# Editing a nanobody against a Paenibacillus PqqD family protein

The target is a PqqD family protein from Paenibacillus: MMYKLNARDFGWNKIDEDFVVFTMTDEKYHVFNETAKDLFEFIHVHEGCSIDDINNYFKQNYEIENQEQLSQDIKILLEQMQQIGMLYEIS

The starting nanobody, numbered sequentially along its chain: QVQLVESGGGSVQAGGSLRLSCAASGSTVSSYNMGWFRQAPGKEREGVAALARIPSKRYYADSVKGRFTVSLDNAKNTVYLQMNSLKPEDTALYYCAADRNPLVNALRPSVLEYWGQGTQVTVSA

The predicted pose of the binder on its target:
């Protein structure tokens, strides 16, 4: 399961300390929290990545007590990014 | 739909402590990002503390770091703001707010959908 960004369907910018995403389909601004920004940047830098790549990144870079909960949390974040049009899934 | 009711405000001398409560009904608070905000007369509403749900993480404005702590009690469906070492500058009407979107920065008031009515905190010198 691979995730890639819909680079034509959104824009982003850092304004002061805020990470702001503009989604073209609904013309809405989103001010991302730190975790959402980190997830976006990981996918962007790798030009697409698998759910396993993302899970391994978060395990290595965050203090995680419950790895099953982390995987569920990441899946929810990815689903929301997909729902606002930022990324798509490739089988 | 979630409904939010703040309590625990009052008057206190500088250096004192207060604990604000945000009781929720209609939905489980753990399903929401939760934020605490304050507004002094003549000033814009500003974010104070937030509790993101996915993954669970706490955020604080620089002006309150080390003095304020946000927490959640799932059994009581209530979010708390513990306010220590209070200063006259902390005098404001305090609000809690909630939003379901796990991507958003809950310290930014424009992204939060549900709001309480507020509770007054007054800190005298």
């Amino acid at each position: 399961m691979m995730y890639k960004l819909n680079a034509r369907d959104f824009g982003w910018n850092k304004i002061d300390e805020d990470f702001v995403v503009f989604t073209m389909t609904d013309e809405k601004y989103h001010v991302f929290n730190e975790t959402a920004k980190d997830l976006f940047e990981f996918i962007h830098v790798h030009e697409g990545c698998s759910i396993d790549d993302i899970n391994n990144y978060f395990k290595q870079n965050y203090e995680i007590e419950n790895q099953e909960q982390l995987s569920q949390d990441i899946k929810i974040l990815l689903e929301q990014m997909q729902q606002i049009g930022m990324l798509y899934e490739i089988s | 739909q979630v409904q939010l009711v703040e309590s625990g405000g009052g008057s206190v001398q500088a250096g004192g402590s207060l604990r604000l409560s945000c009781a929720a009904s209609g939905s489980t608070v753990s399903s929401y990002n939760m934020g605490w905000f304050r507004q002094a007369p003549g000033k814009e509403r500003e974010g104070v503390a937030a509790l993101a749900r996915i993954p669970s993480k706490r955020y604080y404005a620089d002006s309150v770091k080390g003095r304020f702590t946000v927490s959640l009690d799932n059994a009581k469906n209530t979010v708390y703001l513990q306010m220590n070492s209070l200063k006259p500058e902390d005098t404001a009407l305090y609000y809690c707010a909630a939003d379901r979107n796990p991507l958003v920065n809950a310290l930014r008031p424009s992204v939060l959908e549900y709001w309480g009515q507020g509770t007054q905190v007054t800190v005298s010198a």

All structures and outcomes here are computed, with nothing measured in a lab.

## p.Asn105Gly/p.Arg108Lys

What happens when the binder's CDR3 loop takes p.Asn105Gly/p.Arg108Lys? Predicted affinity falls sharply from the start, and no reliable pose emerges. Originally, Asn105 makes a backbone hydrogen bond with target Val31, while Arg108 forms a salt bridge with target Asp18. Glycine may loosen the loop, and lysine keeps the charge but may not reproduce arginine's geometry.

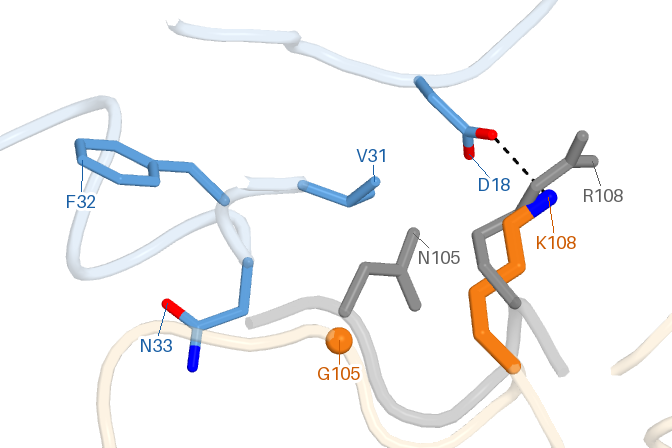
The p.Asn105Gly/p.Arg108Lys edits near target Asp18 and Val31, with old side chains gray, new ones orange and target residues blue. Dashes in these pictures mark polar contacts in a single prediction; the description keeps to bonds found in a majority of the models.

## p.Leu103Tyr/p.Asn105Thr

How does p.Leu103Tyr/p.Asn105Thr fare in the same loop? This candidate is expected to be a far weaker binder, and its placement is uncertain. Leu103 normally nestles among target Phe32, Ala36, Leu77, Gln80 and Met81. Tyrosine may be too large and polar for that mostly hydrophobic pocket, though Thr105 could also be responsible.

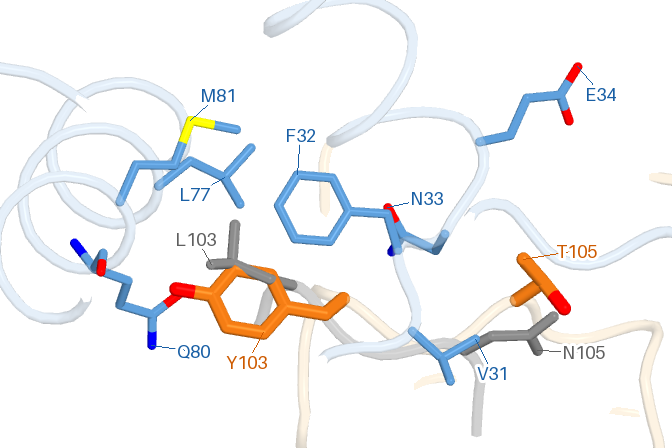
The p.Leu103Tyr/p.Asn105Thr edits near target Val31, Phe32, Leu77 and Met81.

## p.Leu103Pro/p.Asn105Asp

What about p.Leu103Pro/p.Asn105Asp at those positions? The pair is predicted to destabilize the complex severely, leaving no dependable pose. Leu103 hydrogen-bonds backbone to backbone with target Asn33, and proline has no amide hydrogen to donate. Aspartate might also be repelled by target Asp18.

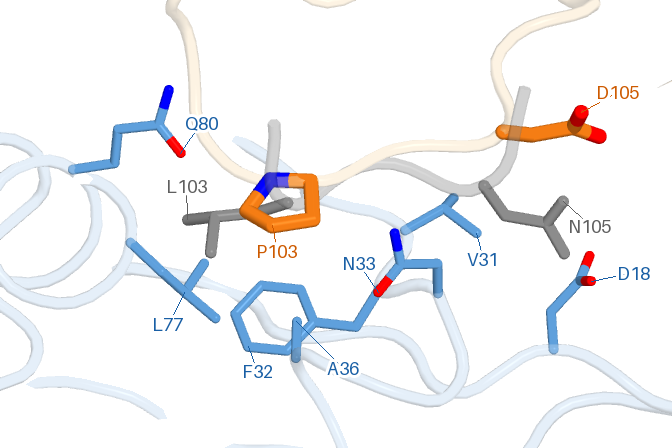
The p.Leu103Pro/p.Asn105Asp edits near target Asp18, Val31 and Asn33.

## p.Arg108Thr/p.Val111Ile

What does p.Arg108Thr/p.Val111Ile do further along CDR3? Predicted affinity drops steeply, and the docking is unresolved. Both original residues rest against target Val31. Short, neutral threonine cannot replace the salt bridge to target Asp18, and isoleucine adds bulk that may not fit.

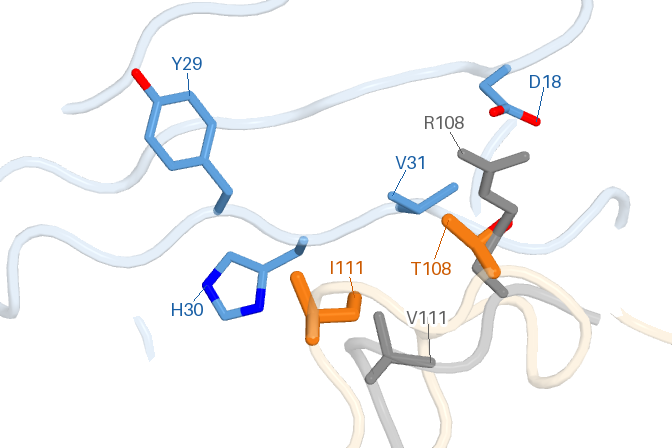
The p.Arg108Thr/p.Val111Ile edits near target Asp18 and Val31.

## p.Pro55Ala/p.Lys57Ile

How does the binder's CDR2 loop respond to p.Pro55Ala/p.Lys57Ile? The candidate is predicted to bind much more weakly, with no trustworthy pose. In the starting design, Pro55 touches target Thr35 and Lys57 pairs with target Glu34. Losing the positive charge is a plausible cause, although alanine also offers less surface and rigidity than proline.

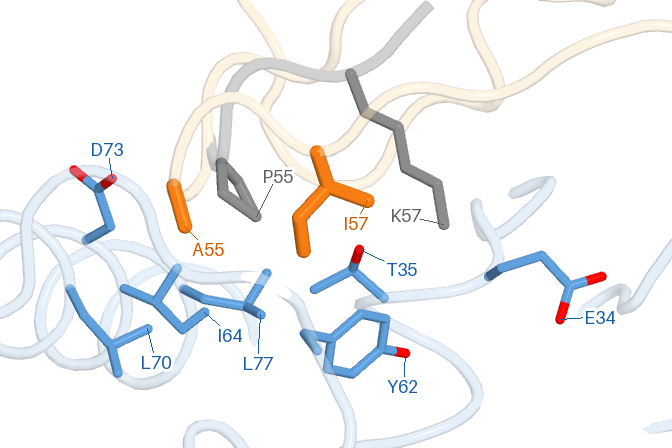
The p.Pro55Ala/p.Lys57Ile edits near target Glu34 and Thr35.

## p.Asn101Asp/p.Asn105Thr

Back in CDR3, what comes of p.Asn101Asp/p.Asn105Thr? The pair is predicted to be strongly deleterious, and the binder cannot be placed reliably. Asn101 only grazes target His30 and Gln80, whereas Asn105 lies firmly against target Val31. Branched threonine might disturb that backbone pairing, but the new negative charge cannot be ruled out.

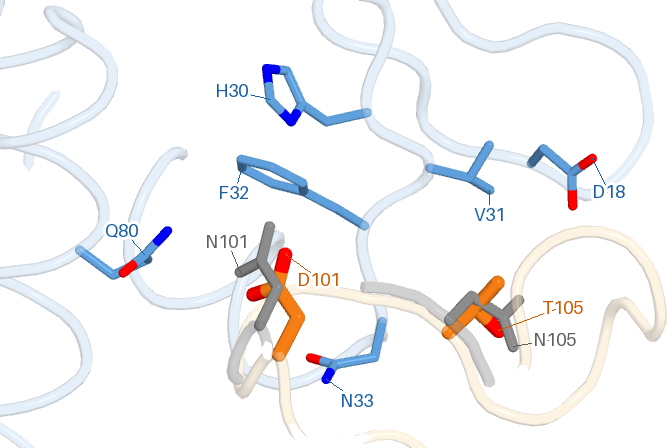
The p.Asn101Asp/p.Asn105Thr edits near target His30, Val31 and Gln80.

## p.Ile54Val/p.Lys57Arg

What is the effect of p.Ile54Val/p.Lys57Arg in CDR2? Predicted affinity rises, making this the best design so far. Val54 keeps isoleucine's contacts with target Asp73, Ile76 and Leu77. Arg57 preserves the salt bridge to target Glu34 and adds a hydrogen bond to target Thr35, while binder Asn105 now touches target Asn33. Arginine's broader hydrogen-bonding group may help, but neither edit is tested alone.

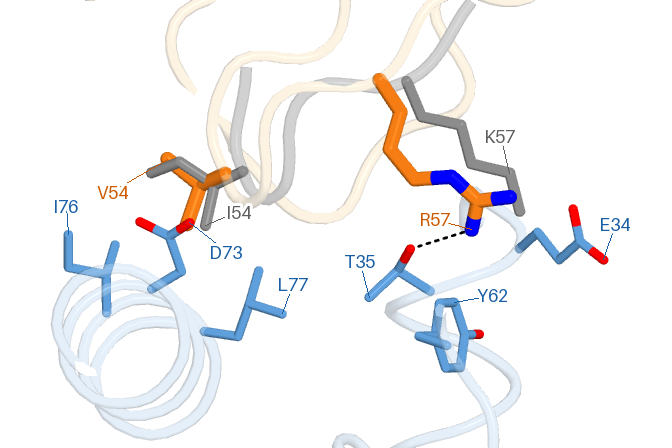
The p.Ile54Val/p.Lys57Arg edits near target Glu34, Thr35, Asp73 and Leu77.

## p.Val104Ile/p.Val111Ala

With Val54 and Arg57 in place, what does p.Val104Ile/p.Val111Ala do in CDR3? The candidate is predicted to bind more tightly, and both edits carry forward. Ile104 keeps valine's backbone hydrogen bond to target Asn33. Ala111 gives up the contact with target Val31, and binder Arg57 loses its bond to target Thr35, so the contacts do not explain the gain.

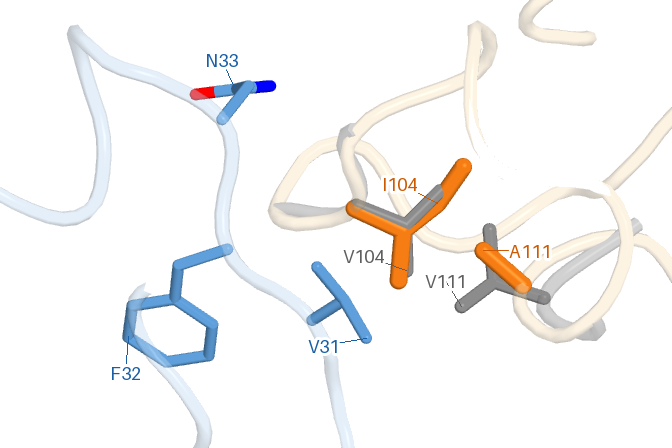
The p.Val104Ile/p.Val111Ala edits near target Val31 and Asn33.

## p.Tyr59Phe

Does removing a CDR2 hydroxyl with p.Tyr59Phe matter? The candidate is expected to be a weaker binder than the best design so far. Tyr59 merely brushes target Thr35, and Phe59 similarly skims target Glu34. Binder Arg57 even regains its bond to target Thr35, and binder Arg108 picks up contact with target Val31, leaving the decline unexplained.

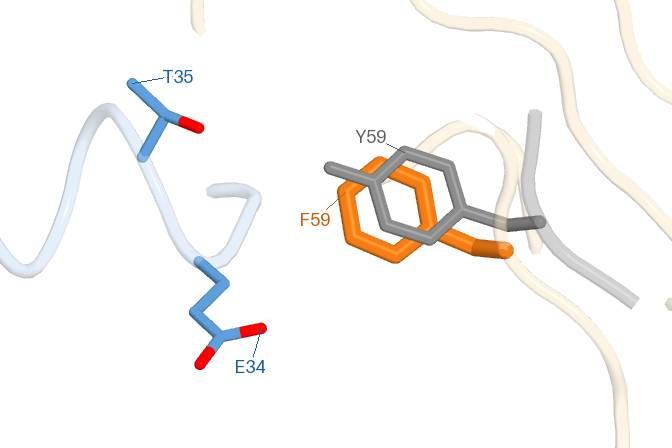
The p.Tyr59Phe edit near target Glu34 and Thr35.

## p.Ile104Thr/p.Asn105Gln

How do the neighboring CDR3 edits p.Ile104Thr/p.Asn105Gln perform? Predicted affinity falls, so neither is kept. Both backbone hydrogen bonds survive, to target Asn33 and Val31 respectively, but Gln105 lacks asparagine's packing against target Asn33. The longer amide may fit less well, or polar threonine may support the loop less well than isoleucine.

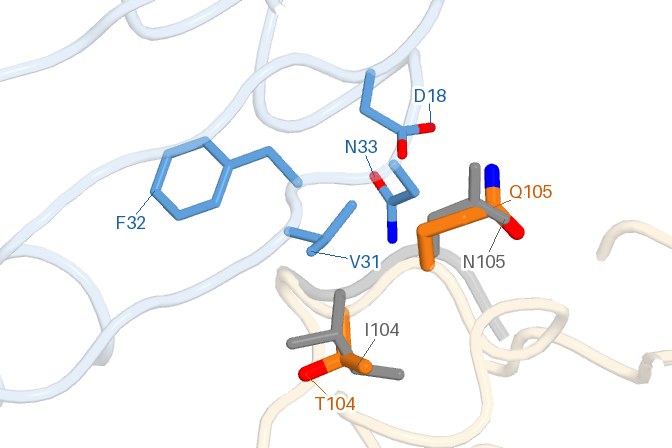
The p.Ile104Thr/p.Asn105Gln edits near target Val31 and Asn33.

## p.Leu103Ile

Does leucine's isomer behave differently in p.Leu103Ile? The edit is predicted to destabilize the complex greatly. Ile103 retains the backbone bond to target Asn33 and still touches target Phe32, Ala36 and Gln80, but it misses target Leu77 and Met81. Branching closer to the backbone probably leaves the pocket underfilled, and new contacts from binder Tyr59 and Pro102 do not compensate.

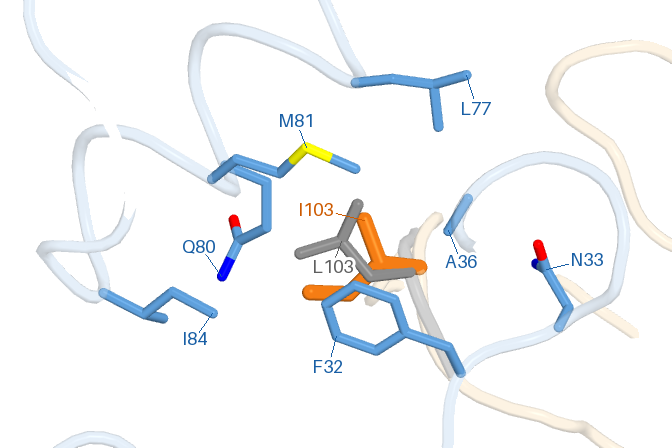
The p.Leu103Ile edit near target Phe32, Ala36, Leu77 and Met81.

## p.Asn105Tyr

What does an aromatic ring bring in p.Asn105Tyr? The candidate is predicted to bind far more weakly, with no credible pose. Asn105 sits against target Val31 and Asn33, where a ring may crowd the backbone pairing. This single edit shows that position 105 is sensitive in its own right.

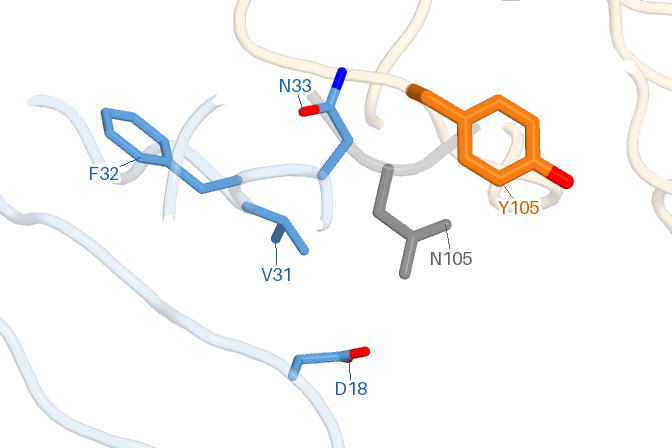
The p.Asn105Tyr edit near target Val31 and Asn33.

## p.Pro55Leu

What follows from p.Pro55Leu in CDR2? It is predicted to stabilize the complex and joins the best design so far. Proline at this stage touches target Thr35 and Asp73. Leucine keeps both, reaches target Phe58 and Leu70, and adds a backbone hydrogen bond to target Asp73. Its longer hydrophobic side chain and free backbone amide plausibly explain the gain. Elsewhere, binder Pro102 gains contact with target Ile76, while binder Asn105 stops touching target Asn33.

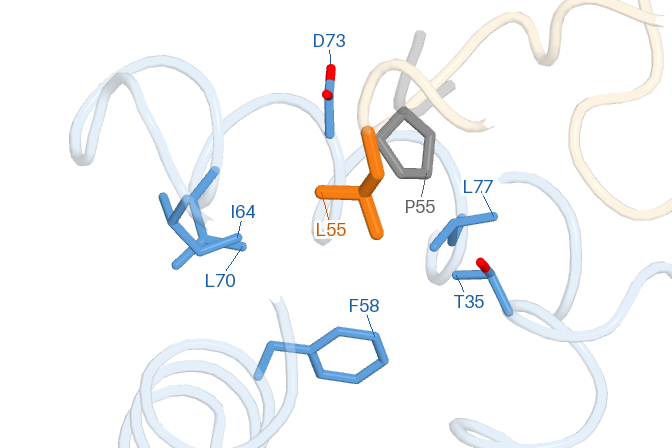
The p.Pro55Leu edit near target Thr35, Phe58, Leu70 and Asp73.

## p.Val54Ile/p.Leu55Gly

How does that design respond to p.Val54Ile/p.Leu55Gly? Predicted affinity plunges, and the pose becomes uncertain. Isoleucine already occupied position 54 in the starting design, touching the same target residues as valine. Glycine is therefore the likelier cause, since it has no side chain to reach target Phe58 and Leu70.

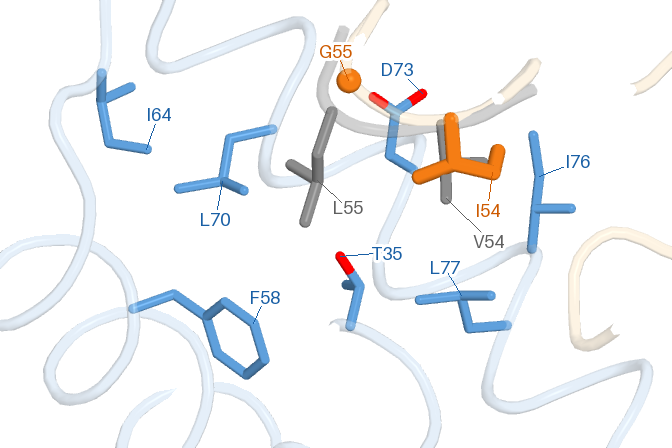
The p.Val54Ile/p.Leu55Gly edits near target Phe58, Leu70, Ile76 and Leu77.

## p.Arg57Phe

What happens when p.Arg57Phe trades a CDR2 charge for a ring? The edit is predicted to be highly deleterious. In the best design so far, Arg57 both pairs with target Glu34 and leans on target Tyr62. Phenylalanine keeps only the Tyr62 contact, suggesting that packing cannot substitute for the salt bridge.

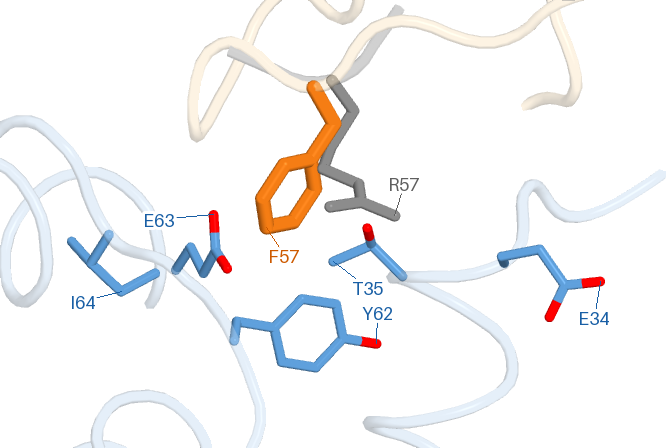
The p.Arg57Phe edit near target Glu34 and Tyr62.

## p.Ile104Val

Does restoring the original CDR3 residue with p.Ile104Val change anything? The edit is predicted to be about neutral, and Ile104 stays. Either residue bonds to target Asn33 through its backbone, so the extra carbon seems unimportant. This hints that Ala111 drove the earlier paired gain, although position 55 has changed since then.

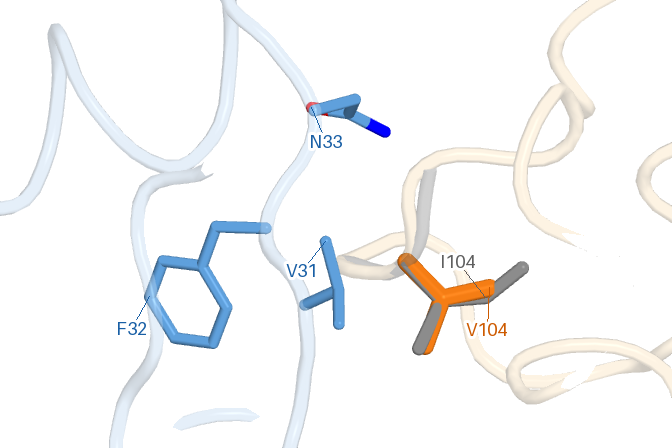
The p.Ile104Val edit near target Val31, Phe32 and Asn33.

## The resulting design

The best design overall carries p.Ile54Val/p.Pro55Leu/p.Lys57Arg/p.Val104Ile/p.Val111Ala. It is predicted to bind far more tightly than the start, with a confidently modelled interface.

Its sequence is: QVQLVESGGGSVQAGGSLRLSCAASGSTVSSYNMGWFRQAPGKEREGVAALARVLSRRYYADSVKGRFTVSLDNAKNTVYLQMNSLKPEDTALYYCAADRNPLINALRPSALEYWGQGTQVTVSA

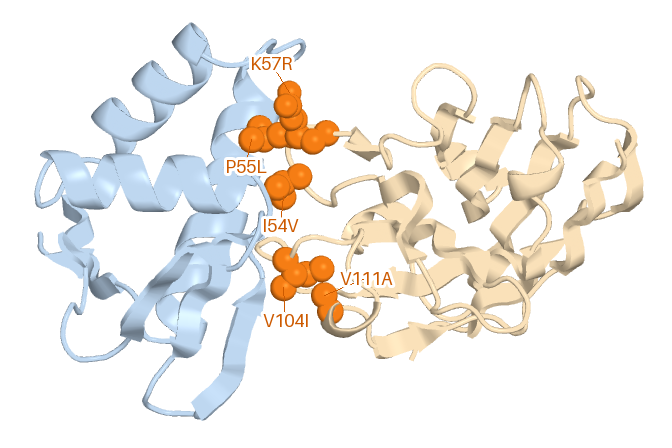
The whole final complex, with the target pale blue, the binder pale orange and side chains that differ from the start as orange spheres.

## What this target wants from a binder

The predictions favor a CDR3 whose backbone, from positions 102 to 105, hydrogen-bonds with target Asn33 and Val31. Leucine suits position 103, filling the pocket that includes target Phe32, Leu77 and Met81. Asparagine is preferred at 105, valine or isoleucine serves at 104, and small alanine appears suitable at 111. Arg108 pairs with target Asp18, though its replacements were only tested alongside other edits.

In CDR2, the predictions favor a branched hydrophobic residue at 54 against target Ile76 and Leu77, and leucine at 55 reaching target Phe58 and Leu70. They also favor a positive charge at 57 for target Glu34, and tyrosine over phenylalanine at 59.

The clearest changes to avoid are reshaping Leu103, placing a bulky ring at 105 and removing the charge at 57. Stripping the side chain from position 55 is probably costly too.